# Mutating an antibody Fv against a bacterial acyl carrier protein

Target, acyl carrier protein: MTLQDVLKEAFNMKDSEYTDAQSLMQLEDWDSMNHMVFITQLEEVFGVELSGDEIISLETIGDVKKLLDRKGKTEKI

Starting Fv: VH: EVQLVESGGSVVQPGRALRLSCAASGINFPRSAMYWVRQAPGKGLEWLGVIILIIDRTYYADSVKGRFTISRDNSKNTLYLQMNSLRIEDTAVYYCAKKWITPSGDRELKEVWGQGTTVTVSS VL: QSVLTQPRSVSGSPGQSVTISCTGTSSDVGVFDYVSWYQQHPGKAPKFMIYDFSKRASGVPDRFSGSKSGNTASLIISGLQAEDEADYYCSSEGSDLVTVFGGGTQLTVL

Backbone model:
Amino acid sequence: MTLQDVLKEAFNMKDSEYTDAQSLMQLEDWDSMNHMVFITQLEEVFGVELSGDEIISLETIGDVKKLLDRKGKTEKI
Amino acid sequence: EVQLVESGGSVVQPGRALRLSCAASGINFPRSAMYWVRQAPGKGLEWLGVIILIIDRTYYADSVKGRFTISRDNSKNTLYLQMNSLRIEDTAVYYCAKKWITPSGDRELKEVWGQGTTVTVSS
Amino acid sequence: QSVLTQPRSVSGSPGQSVTISCTGTSSDVGVFDYVSWYQQHPGKAPKFMIYDFSKRASGVPDRFSGSKSGNTASLIISGLQAEDEADYYCSSEGSDLVTVFGGGTQLTVL
């Protein structure tokens, strides 16, 4: 699964919304439950564990890409 | 603007339980975390655990895992630390702290601490 | 188990610079992440100073700076003032993503 796939599954995200500037919380279907699903799936798919500081830092899709890059997980982005 | 006040610290006997509270005031940010830190007399800081508010996820230090539980009441804007099976070495000042990212533009990490509440475990 | 090692004490004269180190002991370079620095005066709560190795918290004077080299983070205090006399703690994520504090460094301004 790619990052785009994870976002589509968790948030019902449209292809046109897959941009670095897109706010996760501004996705139309966003709620706290699908945010939790997103974080859990992100950890599973990319083989990472996220701290509190990392989770609160994720405002946009671009932020998620930067975090994964920092953790050396760029192949599935 | 964000302020934290801890309460519930007291003198208790070993083996007892105690619940600490951390009342938060000011603006709530959805992407925030709250955590507990203690400091034994004359000692350094010891991180105890965190709750990530947006997803209600907790992490604990190994030293307290299984004995301490972090929870919250959103309607009261209050964080709790439930401490069970207290030991003499749990004697400390207990602080709560809150981290958050300012929305858009600036994207600063902010962090504030309460002034602490004292727990003394003695027979 | 993650451990952050700090010198027990450092000293400097007013106007000089000091460096306080924070070294990760259980991880390779790149696992030692998200270092923050805190200042604590006696009887007070810790004050948030530096995060993500080198970013100053709001309201922290420019004479406080942070850096990273390998598995060591540094807090640099230039232009020492008497009020800088305090305990300083680093914090970082361990390998299990649990936050740890260093043991603390007592700064004396002579």

The site combines a hydrophobic patch (M25, W30, H35, M36, I39), a loop at E49 to S51, and a helix from G52 to S57 that carries both acids and isoleucines. E59, D63 and R70 add further charges nearby.

Binder residues are always marked VH or VL and numbered sequentially along each chain, while unmarked residues belong to the target. All complexes here are computer models, so every binding outcome is a prediction rather than a measurement. Each round is compared with the working design, the best one so far.

## Round 1: VH S32A + I52G + Y59N

VH S32 grazes I56, VH I52 rests against G52 and I55, and VH Y59 contacts S51 and hydrogen-bonds to the L50 backbone. Predicted binding is sharply reduced, and no reliable complex emerges. Shrinking the two CDR-H2 side chains probably removes support, though no single mutation can be blamed.

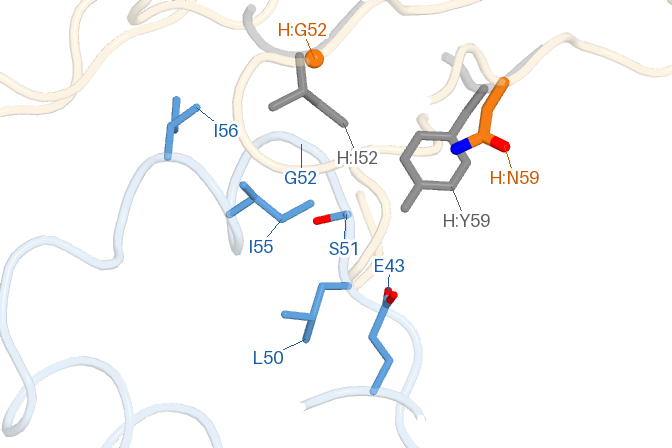
VH I52G + Y59N overlaid on the earlier pose near L50, S51, G52 and I55, with old side chains gray, new ones orange and target residues blue. Only one of the repeated predictions is pictured each time, with dashes for its possible hydrogen bonds; the text goes by what most predictions agree on, which may be fewer bonds.

## Round 2: VL D33S

VL D33 forms a salt bridge with R70. With serine there, predicted binding is essentially unchanged. The serine makes no lasting contact, so this bridge looks dispensable. The working design keeps its aspartate.

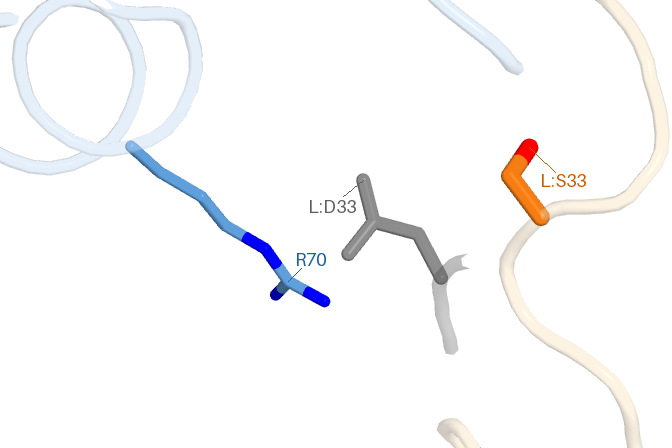
VL D33S beside target R70.

## Round 3: VL D52N

VL D52, in CDR-L2, also pairs with R70. The variant comes out far behind in the prediction, without a dependable pose. Asparagine keeps roughly the shape of aspartate but lacks its charge, which suggests that this is the more important acid facing R70.

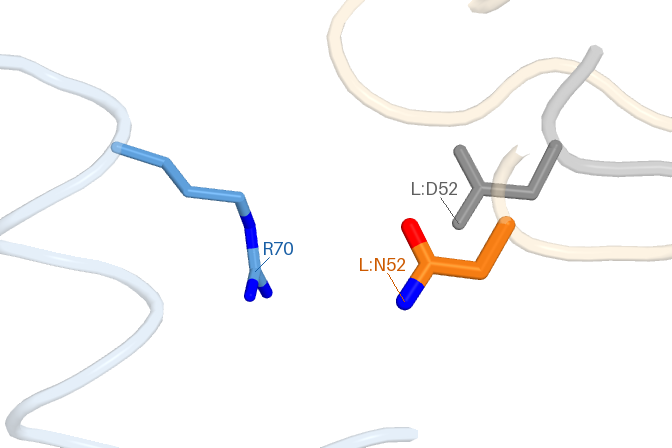
VL D52N beside target R70.

## Round 4: VH R31N + I55V + K99L

VH R31 touches M25, hydrogen-bonds to the I56 backbone and pairs with E59. VH I55 lies against H35, M36, I39 and I55, and VH K99 pairs with D53. Predicted binding is reduced.

The asparagine keeps the backbone bond but offers E59 only a hydrogen bond. The valine reaches just M36 and I39, and the leucine touches I56 instead of D53. VH R107 also loses its bridge to E59. Weaker charge pairing and thinner packing could both contribute.

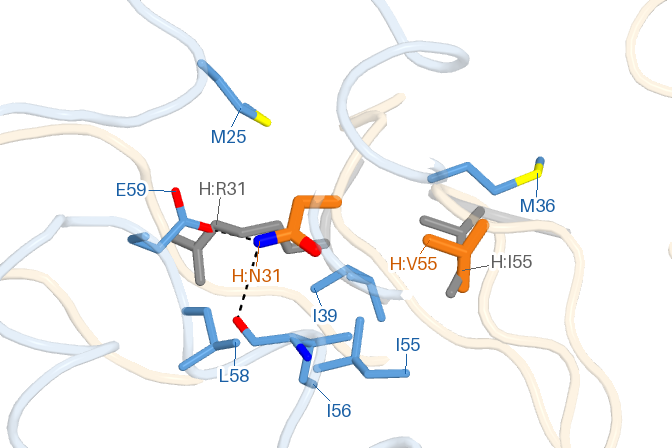
VH R31N + I55V with target M25, M36, I39, I56 and E59.

## Round 5: VH S32T + I101K, VL Y34N

VH S32 brushes I56 and VH I101 sits against it. VL Y34 contacts E54 and R70, hydrogen-bonding to E54. The set falls far behind in the prediction and yields no trustworthy pose. A charge beside hydrophobic I56 and the loss of the tyrosine ring are both plausible causes.

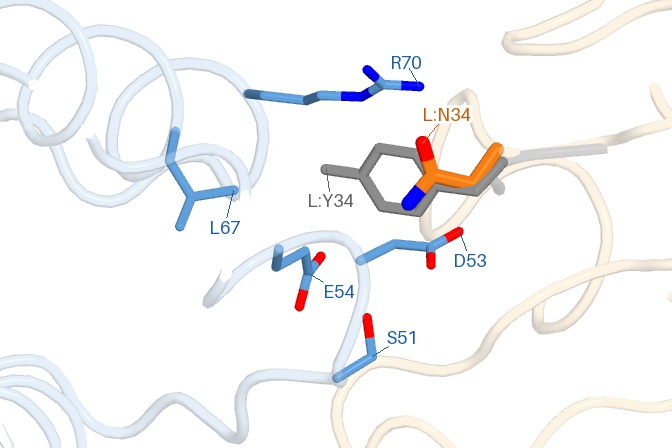
VL Y34N overlaid on the earlier pose near target S51, E54 and R70.

## Round 6: VH P103S

VH P103, in CDR-H3, has no steady contact with the target. Predicted binding is greatly improved, and this variant becomes the working design.

The serine only skims E59, and VH R107 loses a hydrogen bond to the S57 backbone, so the contacts do not explain the gain. Removing proline's backbone constraint may let the loop settle into a better shape.

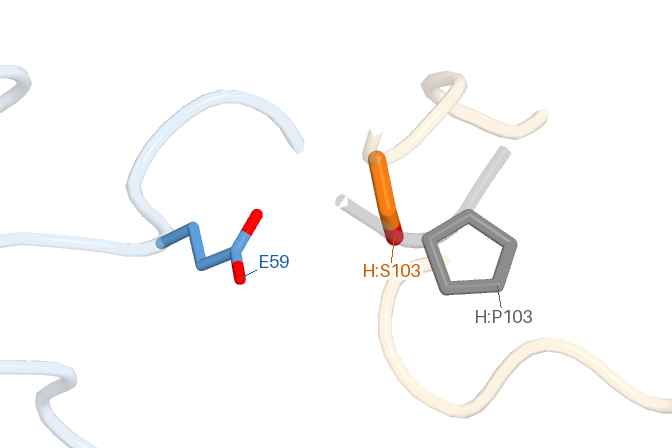
VH P103S near target E59.

## Round 7: VH A33L, VL D52N

VH A33 makes marginal contact with I56, and VL D52 still pairs with R70. Together the mutations come out behind in the prediction.

The leucine fits against G52 and I56, but the asparagine lets go of R70. VL E93 also loses a bond to the G52 backbone, and VL L97 leaves I55. Given round 3, the missing charge is the likelier culprit.

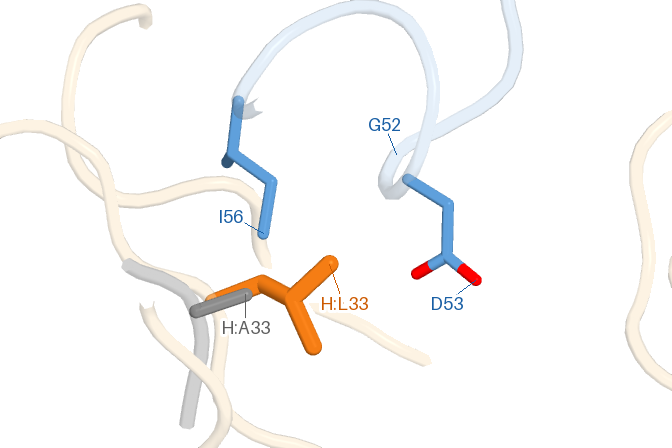
VH A33L with target G52, D53 and I56.

## Round 8: VL E93S

VL E93 touches S51 and hydrogen-bonds to the G52 backbone, though it sits close to the like charge of D53. Predicted binding is reduced.

Serine removes the repulsion and hydrogen-bonds to D53, but it gives up the S51 and G52 contacts, and VL L97 comes off I55. The glutamate's reach seems to be worth the awkward charge.

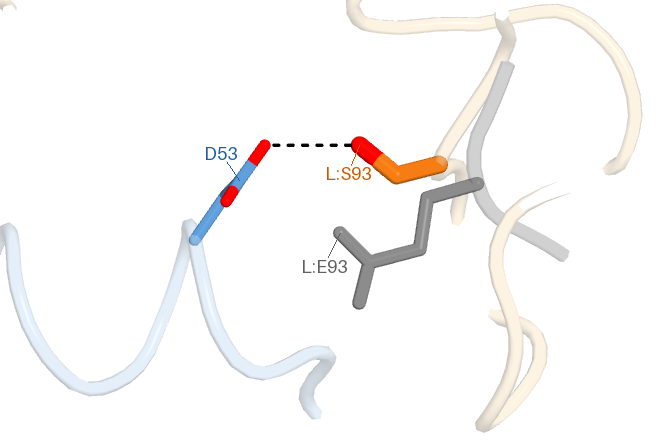
VL E93S near target D53, with the old binder overlaid on the new pose.

## Round 9: VL V29G

VL V29, in CDR-L1, makes no consistent target contact. This variant comes out behind in the prediction. The glycine makes no contact either, while VL D33 gains a bridge to R70 and VL L97 loses I55. The effect is presumably indirect, and the contacts leave its cause unclear.

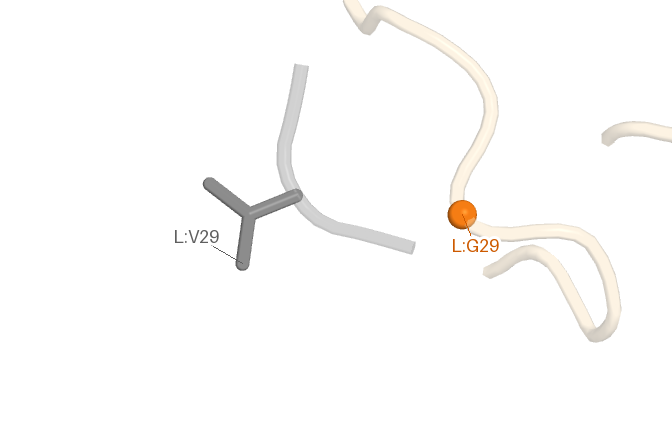
VL V29G, with the old binder overlaid on the new pose and no target residue close enough to draw.

## Round 10: VH Y59R

In the working design, VH Y59 only grazes M36. Arginine reduces predicted binding. It finds no steady partner, and VL L97 again loses I55, despite new contacts elsewhere with M25, I39 and T40. The tyrosine may help shape the binding surface more than its light contact suggests.

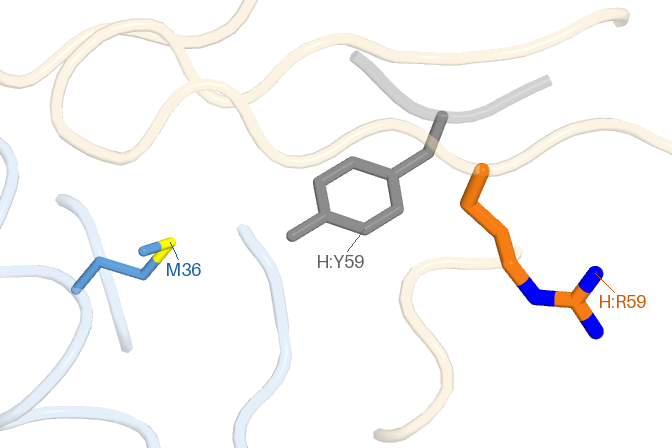
VH Y59R near target M36.

## Round 11: VH R31L

VH R31 lies along I56 and E59, bonding to the backbone of the former and pairing with the charge of the latter. The leucine variant ends up behind in the prediction.

Leucine contacts M25, I56 and E59, but the hydrogen bond and salt bridge are gone, as are the VL E93 bond to G52 and the VL L97 contact with I55. Hydrophobic bulk apparently cannot replace arginine's polar interactions here.

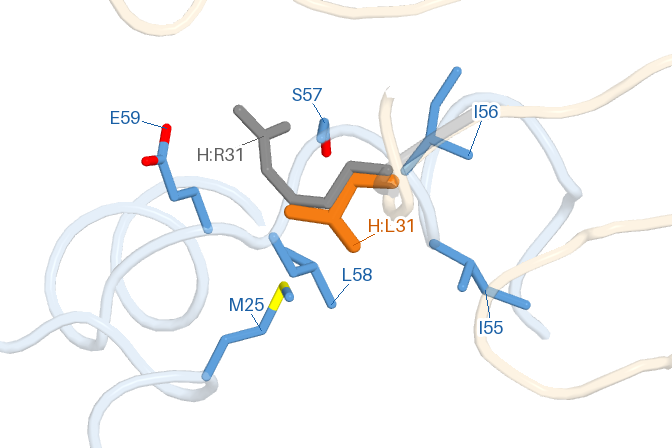
VH R31L with target M25, I56 and E59.

## Round 12: VH A33L + I101A

VH A33 is just within reach of I56, while VH I101 contacts I56 and S57. Predicted binding is improved, and both mutations join the working design.

The leucine covers G52 and I56, the alanine still touches I56, and VH L109 now meets D53 and I56. Adding bulk at one position while trimming another may seat the helix better, although neither mutation is tested alone.

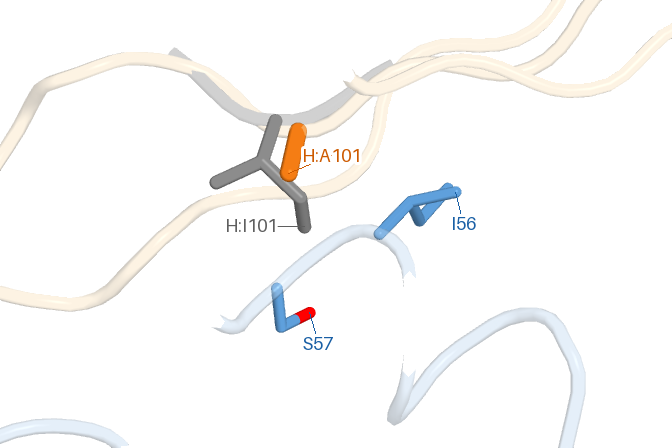
VH I101A with target I56 and S57.

## Round 13: VH A101L, VL E93S

VH A101 contacts I56. VL E93 lies against S51 and G52 and bonds to the G52 backbone. The pair comes out behind in the prediction.

Despite its size, the leucine only brushes I56 and S57. The serine hardly reaches D53, and VH K99 no longer lies against that residue. VL E93S already lowered predicted binding in round 8, so the leucine's share is uncertain.

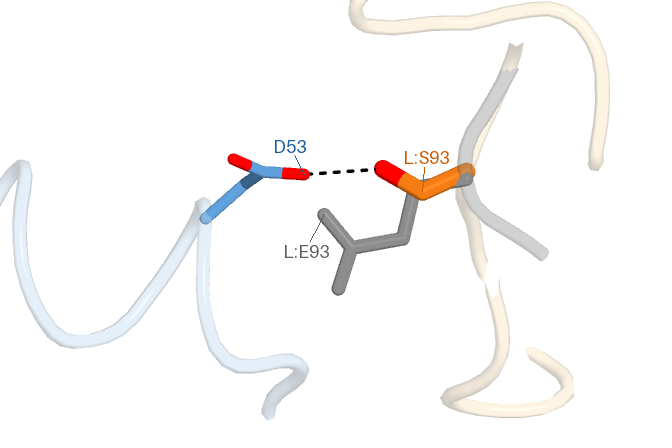
VL E93S beside target D53, with the old binder overlaid on the new pose.

## Round 14: VH S32D + Y59W, VL L97F

VH S32 skims I56, VH Y59 now has no steady contact, and VL L97 touches S51. Predicted binding is reduced.

The phenylalanine spreads over S51, G52 and I55, but the tryptophan finds no partner, the aspartate only grazes I56, and VH R31 stops lying against I56. An acid beside this hydrophobic residue may be costly, though the three effects cannot be separated.

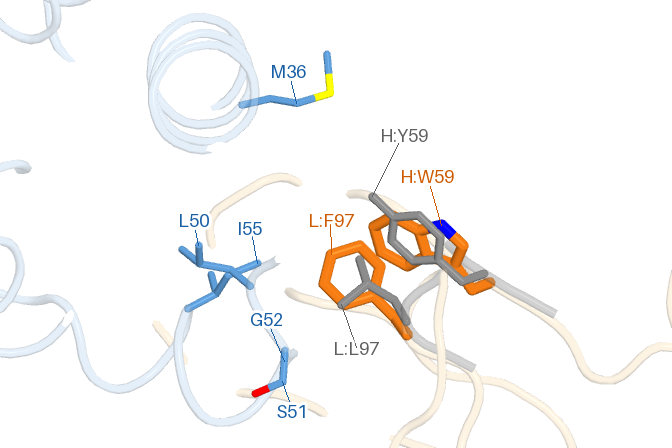
VL L97F and VH Y59W with target M36, S51, G52 and I55.

## Round 15: VH M34E, VL V29G + G30E

None of VH M34, VL V29 and VL G30 holds a contact with the target. The combination comes out ahead in the prediction and becomes the working design.

The new residues make no steady contacts either, so the interface offers no explanation. Loop shape or overall charge may be involved. Since VL V29G alone reduced predicted binding in round 9, its companions or the changed background probably matter.

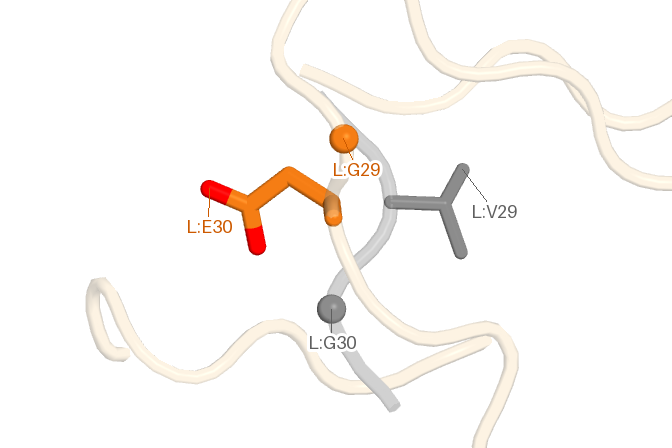
VL V29G + G30E, with the old binder overlaid on the new pose and no target residue near enough to show.

## Round 16: VH L33E + R107G, VL L97G

VH L33 covers G52 and I56, VH R107 forms salt bridges with E59 and D63, and VL L97 contacts S51 and I55. Predicted binding is severely reduced.

The glutamate keeps the leucine's contacts and bonds to the D53 backbone, but it brings a negative charge close to that acid. VH G107 loses the bridges, and VL G97 merely brushes S51. Repulsion, lost charge pairing and lost packing may all contribute.

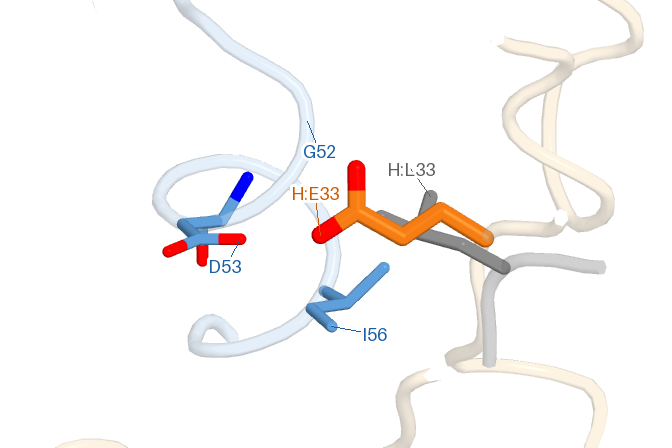
VH L33E with target G52, D53 and I56.

## Round 17: VH S32P + I52M, VL Y34D

VH S32 lightly touches I56, VH I52 contacts I55, and VL Y34 both lies against and hydrogen-bonds to E54 and R70. The variant comes out behind in the prediction.

The proline makes no lasting contact, while the methionine reaches G52 and I55. The aspartate bonds to S51 instead of E54 and R70, and the VL D52 bridge to R70 disappears. Losing the hold on R70 is a plausible cause, in line with rounds 3 and 7.

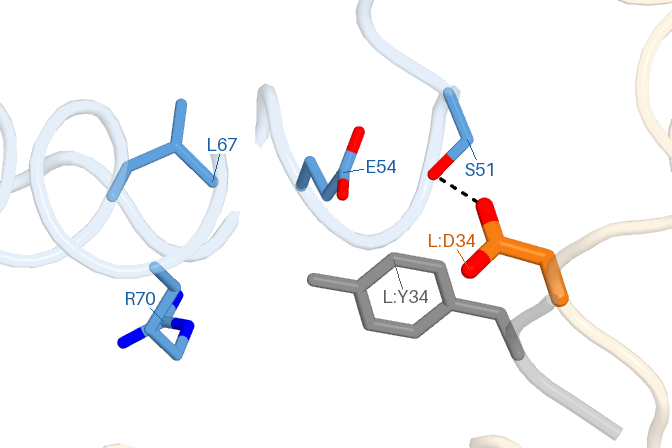
VL Y34D with target S51, E54 and R70.

## The final design and what the target wants

The best design is the one from round 15, carrying VH A33L + M34E + I101A + P103S and VL V29G + G30E. It comes out far ahead of the start in the prediction, with a confidently modelled interface.

Final Fv: VH: EVQLVESGGSVVQPGRALRLSCAASGINFPRSLEYWVRQAPGKGLEWLGVIILIIDRTYYADSVKGRFTISRDNSKNTLYLQMNSLRIEDTAVYYCAKKWATSSGDRELKEVWGQGTTVTVSS VL: QSVLTQPRSVSGSPGQSVTISCTGTSSDGEVFDYVSWYQQHPGKAPKFMIYDFSKRASGVPDRFSGSKSGNTASLIISGLQAEDEADYYCSSEGSDLVTVFGGGTQLTVL

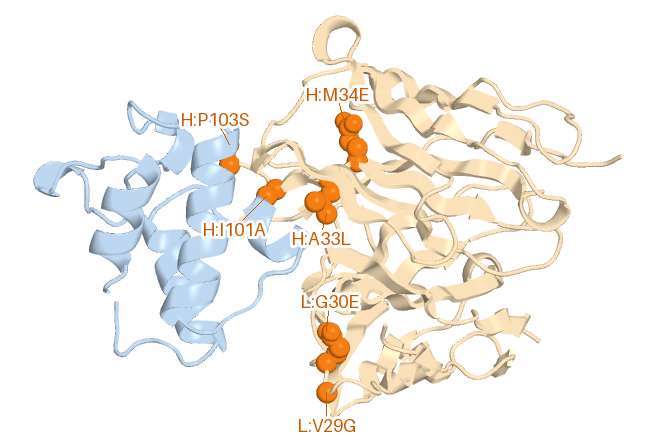
The final complex, with the target pale blue, the binder pale orange and the side chains that differ from the start as orange spheres.

The predictions favor hydrophobic side chains around target G52, I55 and I56, supplied by VH L33, VH I52, VH L109 and VL L97, with a small alanine at VH 101. VH I54 and VH I55 cover the patch formed by M25, W30, H35 and M36.

Around that core, the models prefer matched charges: VH R31 for E59, VH K99 for D53, VH R107 for E59 and D63, and VL D52 for R70. VL Y34 spans E54 and R70, and VL E93 reaches S51 and the neighboring backbone. Single mutations support VH R31, VL D52 and VL E93, while the case for the others rests on contacts and combined changes. Serine is strongly favored over proline at VH 103, despite making little contact.

The predictions argue against neutralizing VL D52, replacing VH R31 with leucine, shortening VL E93 to serine or putting arginine at VH 59. Less certainly, they disfavor new charges beside I56 and losing the ring at VL 34.